Interviewer: The target is a DinB family protein from Chloroflexota: MREGLLAAFDGLSDELMCEPSIDGWSVKDHLAHIALWDDIRASEVVRISAGHESAWRATGDQDAAYNALAYSLRRGFSLGQVRWELTTSRQRLIDAISSATPRGLDPSRYGEAGLRSSHEAAHAGWIARWRRERGI

The starting nanobody, numbered sequentially along its chain: QVQLVESGGGLVQAGGSLRLSCAASGSTFSIALMGWYRQAPGKQREVVATSTDSGKTNYADSVKGRFTISRDNDKNTVDLQMNNLKPEDTADYYCRAIRISDDIDIGDYWGQGTQVTVSS

Co-folded model of the target and the binder:
């Protein structure tokens, strides 16, 4: 999955990475969003492994509001920071899973929004379609 | 679910080489990490080498320069080329895979292991 995401934006210039023309989002914005949800998911794995309940019980409306706020806060990150956030958050998720208890690996313990990732494959698909439409 | 099958273990003299192979089957979409771990008699299981689906590799200090991990994402295989083997490399070697997908299904999978014995 991550390989597919990296391939979707491979070869883009920095200017194109930051151009907000994927329905108002740039490629950079999509990557910052994915990194955010990888960090949230890592925290959930640790929390549930420790015997606690999911902290992420958002509704669809609450998810949309949270994503909009996080977008506004993170859009100011440099591309370099977003690349670091993407790599580092995925490593935190891998580390959390590597140390998880069976409880932390049980999908029935997760709220739909709390376990659902950033839809990484969907974002890769949107980037790829945008590139095809632009011939880039 | 993911099933992992190791092969390539055996007896080798010190200074020799072996190549371990691990093939993943089943629900192998979105395997984020594959790797090799080992456990010597009376010791805890330890990481040997890992490779992420983005190509990032990591090695235990004790094997750097001697072991090389390689991963084929199309075949869902991970190999460990072990050169200049030492008696302290004697252990059961285990393949591991961690799956991270967009759905609820997070997984941590282990193979049954393959024995490597390095005689002096």
């Amino acid at each position: 999955m991550r390989e597919g995401l990296l391939a979707a934006f491979d070869g883009l210039s920095d200017e194109l990475m930051c151009e907000p023309s994927i329905d108002g989002w740039s490629v950079k914005d999509h990557l910052a969003h994915i990194a955010l949800w990888d960090d949230i998911r890592a925290s959930e794995v640790v929390r549930i492994s420790a015997g606690h309940e999911s902290a992420w019980r958002a509704t669809g409306d609450q998810d949309a509001a949270y994503n909009a706020l996080a977008y506004s806060l993170r859009r100011g990150f440099s591309l370099g920071q977003v690349r670091w956030e993407l790599t580092t958050s995925r490593q935190r998720l891998i580390d959390a899973i590597s140390s998880a208890t069976p409880r932390g690996l049980d999908p029935s313990r997760y709220g739909e929004a709390g376990l659902r990732s950033s839809h990484e494959a969907a974002h890769a698909g949107w980037i790829a379609r945008w590139r095809r439409e632009r011939g880039i | 679910q993911v099933q992992l099958v190791e092969s390539g273990g055996g007896l080798v003299q010190a200074g020799g080489s072996l190549r371990l192979s691990c093939a993943a089957s089943g629900s192998t979409f979105s395997i984020a990490l594959m790797g090799w771990y080992r456990q010597a008699p009376g010791k805890q299981r330890e990481v040997v080498a890992t490779s992420t689906d983005s190509g990032k590799t990591n090695y235990a200090d004790s094997v750097k320069g001697r072991f090389t991990i390689s991963r084929d994402n199309d075949k869902n295989t991970v190999d460990l080329q072990m050169n200049n083997l030492k008696p302290e490399d004697t252990a059961d070697y285990y393949c591991r895979a961690i799956r991270i997908s967009d759905d609820i299904d997070i997984g941590d999978y282990w193979g049954q292991g393959t024995q490597v014995t390095v005689s002096s």

Designer: All structures and effects here come from a prediction model, and real binding may differ.

Interviewer: The first candidate changes the binder's Ile104 to Thr, in CDR3. How does it fare?

Designer: It ranks higher than the start and becomes the reference. Isoleucine packed against target Pro107, whereas threonine only grazes Leu115 and Arg116. The benefit may lie with its neighbours: binder Ser101 and Asp102 gain hydrogen bonds to the backbone of target Ser117 and His119, and binder Asp105 takes over the Pro107 contact.

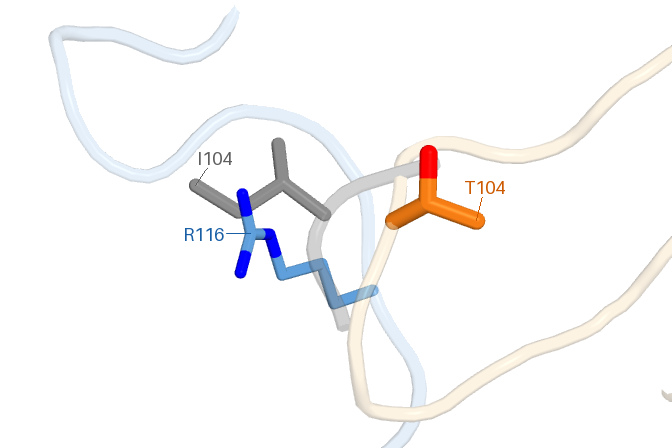
Ile104 to Thr near target Arg116, with the old side chain gray, the new one orange and the target blue. These views use one predicted model apiece and draw its polar contacts as dashes; the discussion ignores those that don't recur across predictions.

Interviewer: What about binder Asp103 to Arg?

Designer: Predicted affinity is much lower, and no reliable pose emerges. The aspartate only brushed target Arg116, but a second positive charge there could be repulsive.

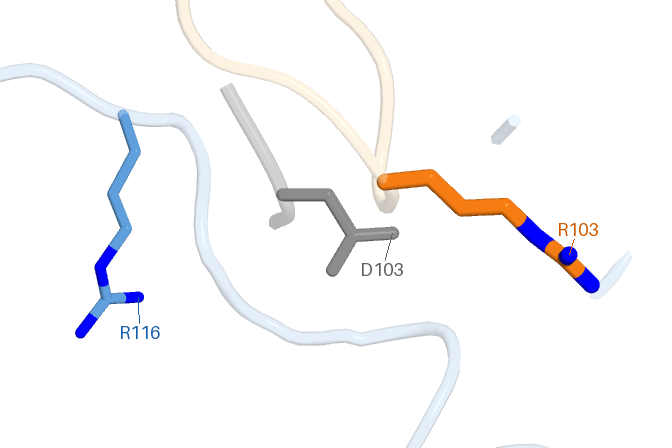
Asp103 to Arg beside target Arg116.

Interviewer: And Ser30 to Gly in CDR1, together with Ile106 to Phe in CDR3?

Designer: The pair is superior by the score, so both are carried forward. Position 30 skims target Met1 either way. Ile106 lay against target Ile97 and Leu115; the larger ring keeps Ile97 and reaches Arg41, Val45 and Tyr110, a largely hydrophobic patch. Binder Phe29 and Ala32 gain packing, though backbone bonds to target Leu115 and Ser117 disappear. Neither change can be credited alone.

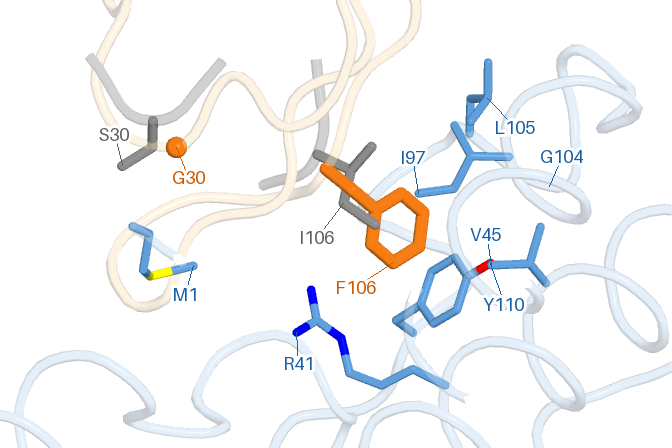
Ser30 to Gly and Ile106 to Phe, with target Met1, Arg41, Val45, Ile97 and Tyr110.

Interviewer: Suppose CDR3 takes Ile98 to Phe and Asp105 to Met?

Designer: That candidate ranks far lower, without a dependable pose. Binder Ile98 rested on the target helix at Ile97 and Ser98, while Asp105 hardly met target Pro107 and Arg116. A ring might crowd that helix, but the two effects cannot be separated.

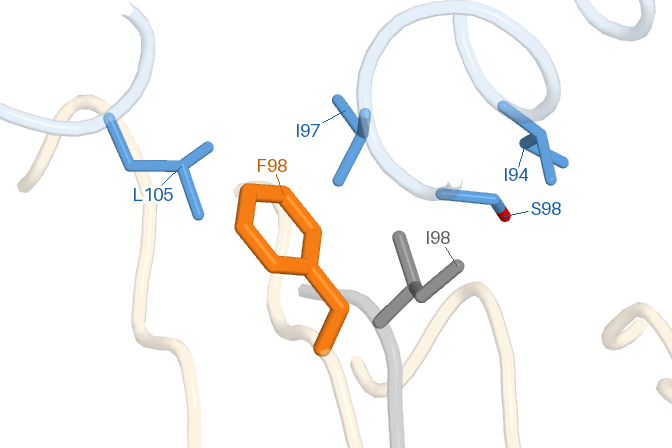
Ile98 to Phe near target Ile94, Ile97 and Ser98.

Interviewer: How does Ile100 to Thr in CDR3 compare?

Designer: It is greatly inferior by the score. Isoleucine packed against target Arg90, Leu93 and Ile97. Threonine keeps the latter two and its backbone bonds to target Arg41, but it loses Arg90. A smaller, polar side chain probably covers this helical surface poorly.

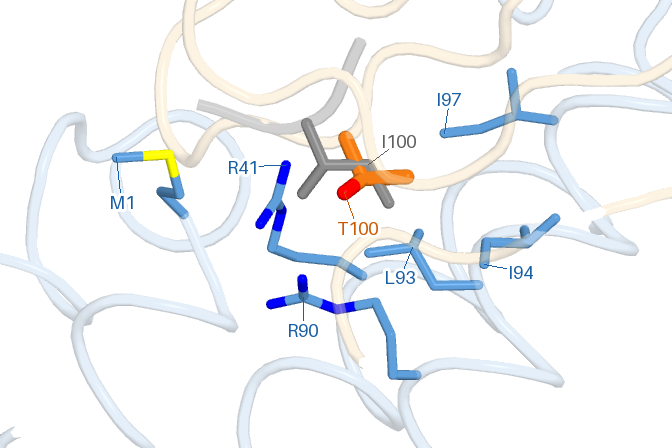
Ile100 to Thr among target Arg41, Arg90, Leu93 and Ile97.

Interviewer: What does binder Asp102 to Tyr do?

Designer: Predicted affinity falls sharply. The aspartate touched target Met1 and His119 and hydrogen-bonded to Ser118 and the backbone of His119, Glu120 and Ala121. A helix begins there, and its exposed amides would suit a small carboxylate. Tyrosine retains only the His119 packing.

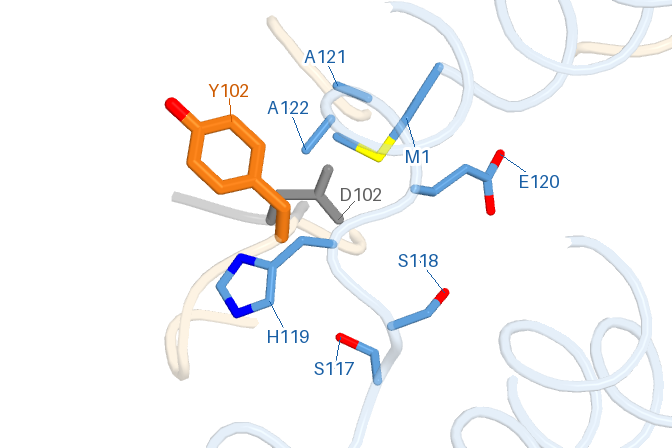
Asp102 to Tyr with target Met1 and Ser117 through Ala122.

Interviewer: And Asp108 to Gly, further along CDR3?

Designer: It ranks far lower, and the model finds no convincing pose. The aspartate's faint contacts with target Ile97, Ser98 and Leu105 do not explain that. Glycine may make the loop too flexible.

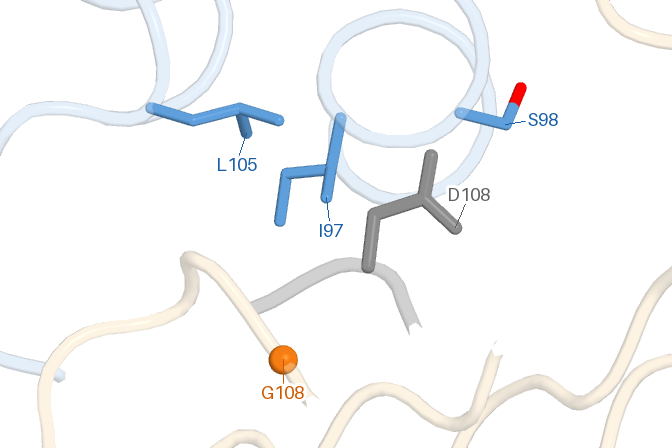
Asp108 to Gly near target Ile97, Ser98 and Leu105.

Interviewer: In CDR2, what comes of Asp53 to Arg?

Designer: The candidate is markedly inferior by the score. Aspartate packed on target Arg2 and hydrogen-bonded to the backbone of Met1 and Arg2. Arginine instead forms a salt bridge with target Glu3, which apparently cannot make up for those bonds.

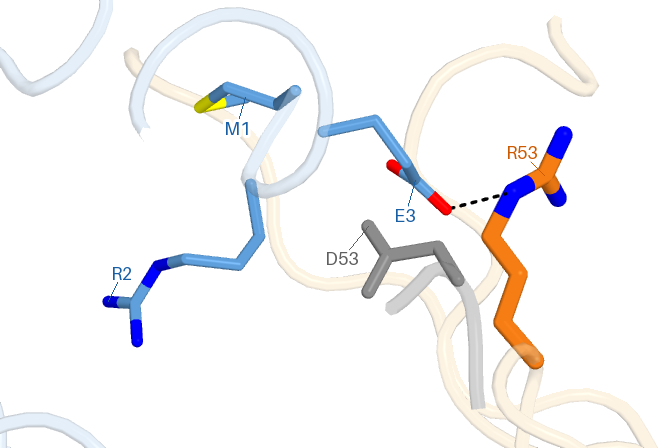
Asp53 to Arg beside target Met1, Arg2 and Glu3.

Interviewer: What if binder Ile100 goes to Trp?

Designer: Predicted affinity is far lower, with no trustworthy pose. The bulky indole probably cannot fit where isoleucine met target Arg90, Leu93 and Ile97.

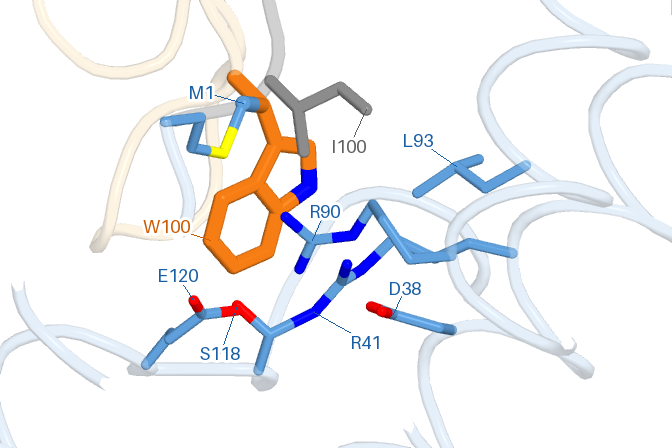
Ile100 to Trp near target Arg41, Arg90 and Leu93.

Interviewer: How about Gly30 to Arg in CDR1?

Designer: This ranks well below the reference. Glycine grazed target Met1, and arginine merely grazes Met1 and Ala121. Binder Phe29 loses its packing on Met1, suggesting that the long side chain disturbs the loop.

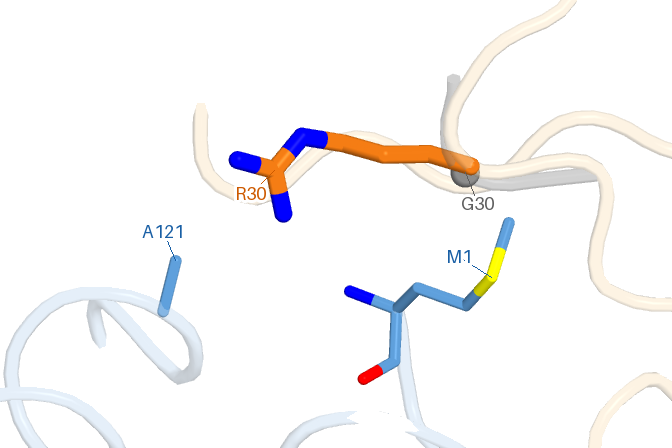
Gly30 to Arg near target Met1 and Ala121.

Interviewer: And binder Ile100 to Leu?

Designer: It is inferior by the score, though less so than threonine or tryptophan. Leucine meets the same target Arg90, Leu93 and Ile97, while binder Asp53 loses its packing on target Arg2. The site seems sensitive to branching as well as size and polarity.

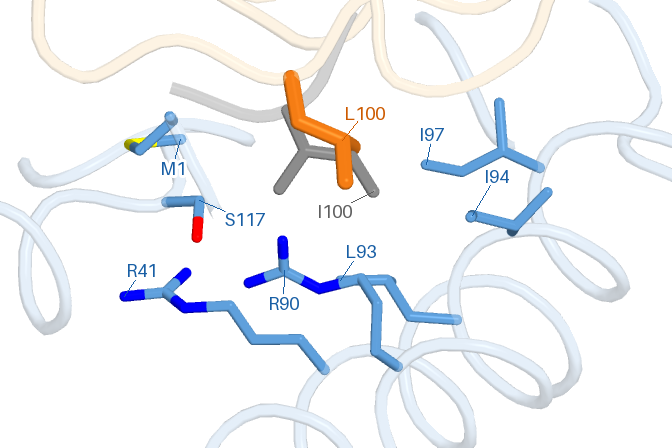
Ile100 to Leu among target Arg90, Leu93 and Ile97.

Interviewer: What happens with Asp105 to Phe in CDR3?

Designer: Predicted affinity is higher, making this the reference. Aspartate scarcely reached target Pro107 and Arg116. Phenylalanine packs against target Leu105, Asp106, Pro107, Tyr110 and Leu115, and pairs its backbone with Leu115. Binder Ile100 also gains packing on target Ser117, and binder Ser101 bonds to that serine. The ring likely fills a mostly nonpolar patch and steadies the loop.

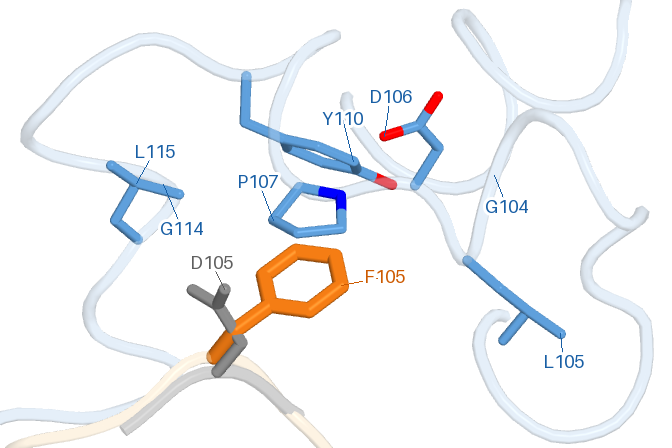
Asp105 to Phe with target Leu105, Asp106, Pro107, Tyr110 and Leu115.

Interviewer: And binder Gly107 to Tyr?

Designer: It ranks much lower. Neither residue makes a lasting target contact. Binder Phe106 gains target Tyr110, but binder Ile100 and Ser101 let go of target Ser117. Glycine may permit a loop shape that tyrosine resists.

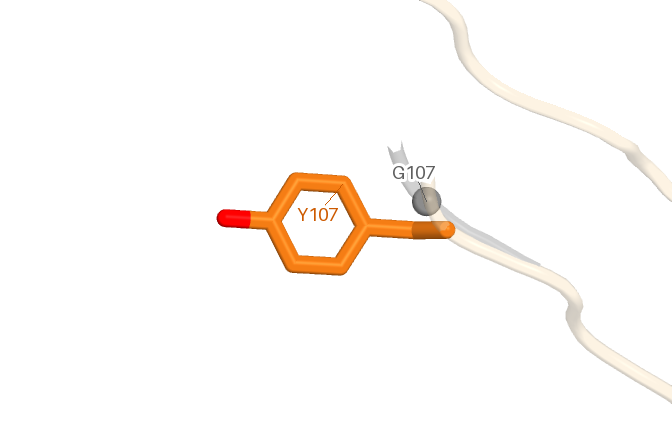
Gly107 to Tyr, with no target residue close enough to draw.

Interviewer: Where does binder Thr104 to Trp land?

Designer: Lower than the reference in the ranking. Threonine's backbone was by now hydrogen-bonded to target Ser117, whereas tryptophan just brushes Leu115, Arg116 and Ser117. Binder Ser101 and Asp102 also lose bonds to target Ser117 and Ser118. Since threonine outranked isoleucine too, a small polar residue seems to suit this position.

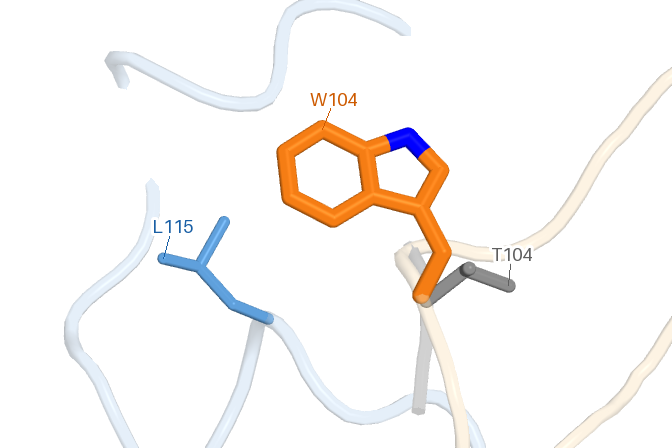
Thr104 to Trp near target Leu115.

Interviewer: What about binder Phe106 to Trp?

Designer: Predicted affinity is substantially lower. In the reference, phenylalanine packs on target Val45, Ile97 and Leu105. Tryptophan trades Leu105 for Arg41, Tyr110 and Leu115, but binder Ile100 and Ser101 lose their hold on target Ser117. The larger ring may gain its reach by displacing the loop.

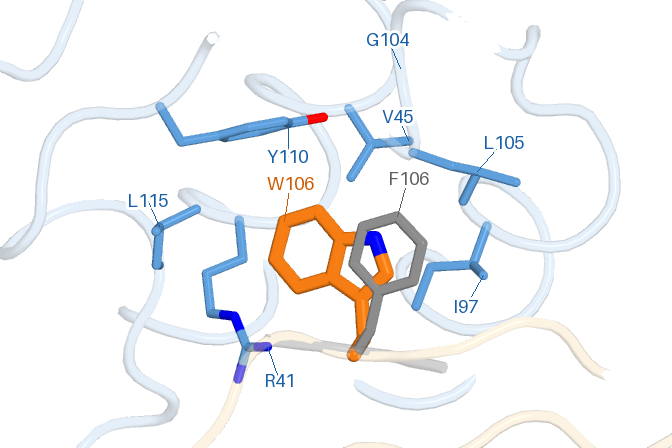
Phe106 to Trp among target Arg41, Val45, Ile97, Leu105, Tyr110 and Leu115.

Interviewer: And Arg96 to Gly with Phe105 to Gly, both in CDR3?

Designer: Together they are far inferior by the score, leaving no credible pose. Arg96 packed on target Ser98 and bonded to its backbone, and Phe105 covered the patch around target Pro107. Glycine offers no side chain for either job, though each change's share is unknown.

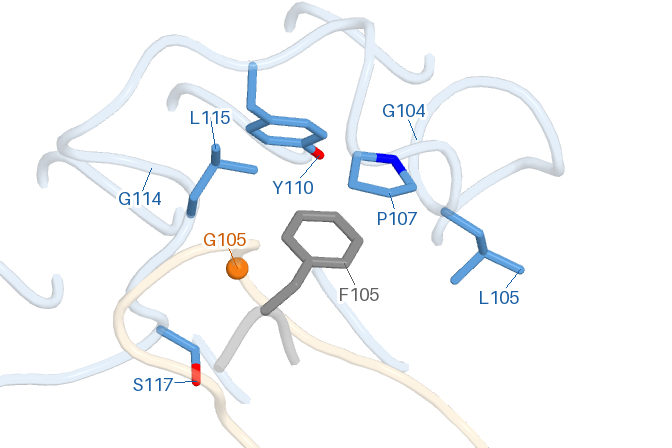
Phe105 to Gly near target Leu105, Pro107, Tyr110 and Leu115.

Interviewer: Which design is best overall?

Designer: The one carrying Ser30 to Gly, Ile104 to Thr, Asp105 to Phe and Ile106 to Phe. It ranks far higher than the start, and its interface is confidently predicted: QVQLVESGGGLVQAGGSLRLSCAASGSTFGIALMGWYRQAPGKQREVVATSTDSGKTNYADSVKGRFTISRDNDKNTVDLQMNNLKPEDTADYYCRAIRISDDTFFGDYWGQGTQVTVSS

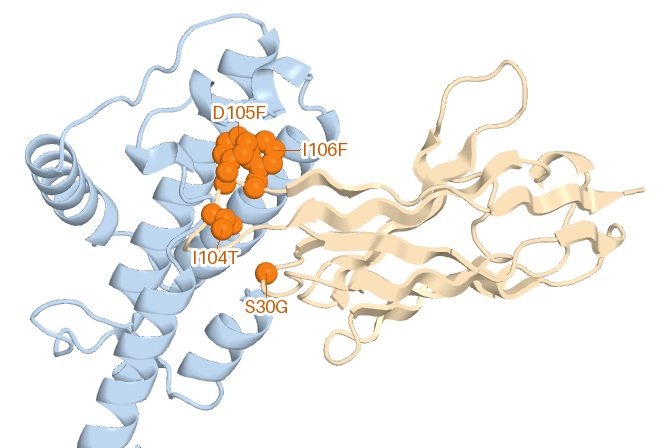
The final complex, with the target pale blue, the binder pale orange and changed side chains as orange spheres.

Interviewer: So what does this target want from a binder?

Designer: The predictions favor a CDR3 that combines fitted hydrophobic packing with backbone hydrogen bonds. Binder Ile98 and Ile100 cover the target helix from Arg90 to Ser98, with isoleucine preferred at 100, supported by binder Ala32, Leu33 and Arg96. Binder Phe105 lies against target Pro107, Tyr110 and Leu115, and binder Phe106 against target Val45, Ile97 and Leu105. Small polar residues, the binder's Ser101, Asp102 and Thr104, engage target Ser117 through Ala122.

The predictions also favor keeping binder Asp53, Asp103, Gly107 and Asp108. They disfavor arginine at binder positions 30, 53 and 103, tyrosine at 102 and 107, and tryptophan at 100, 104 and 106. Extra contacts appear to be a poor trade when they cost the hydrogen bonds around target Ser117.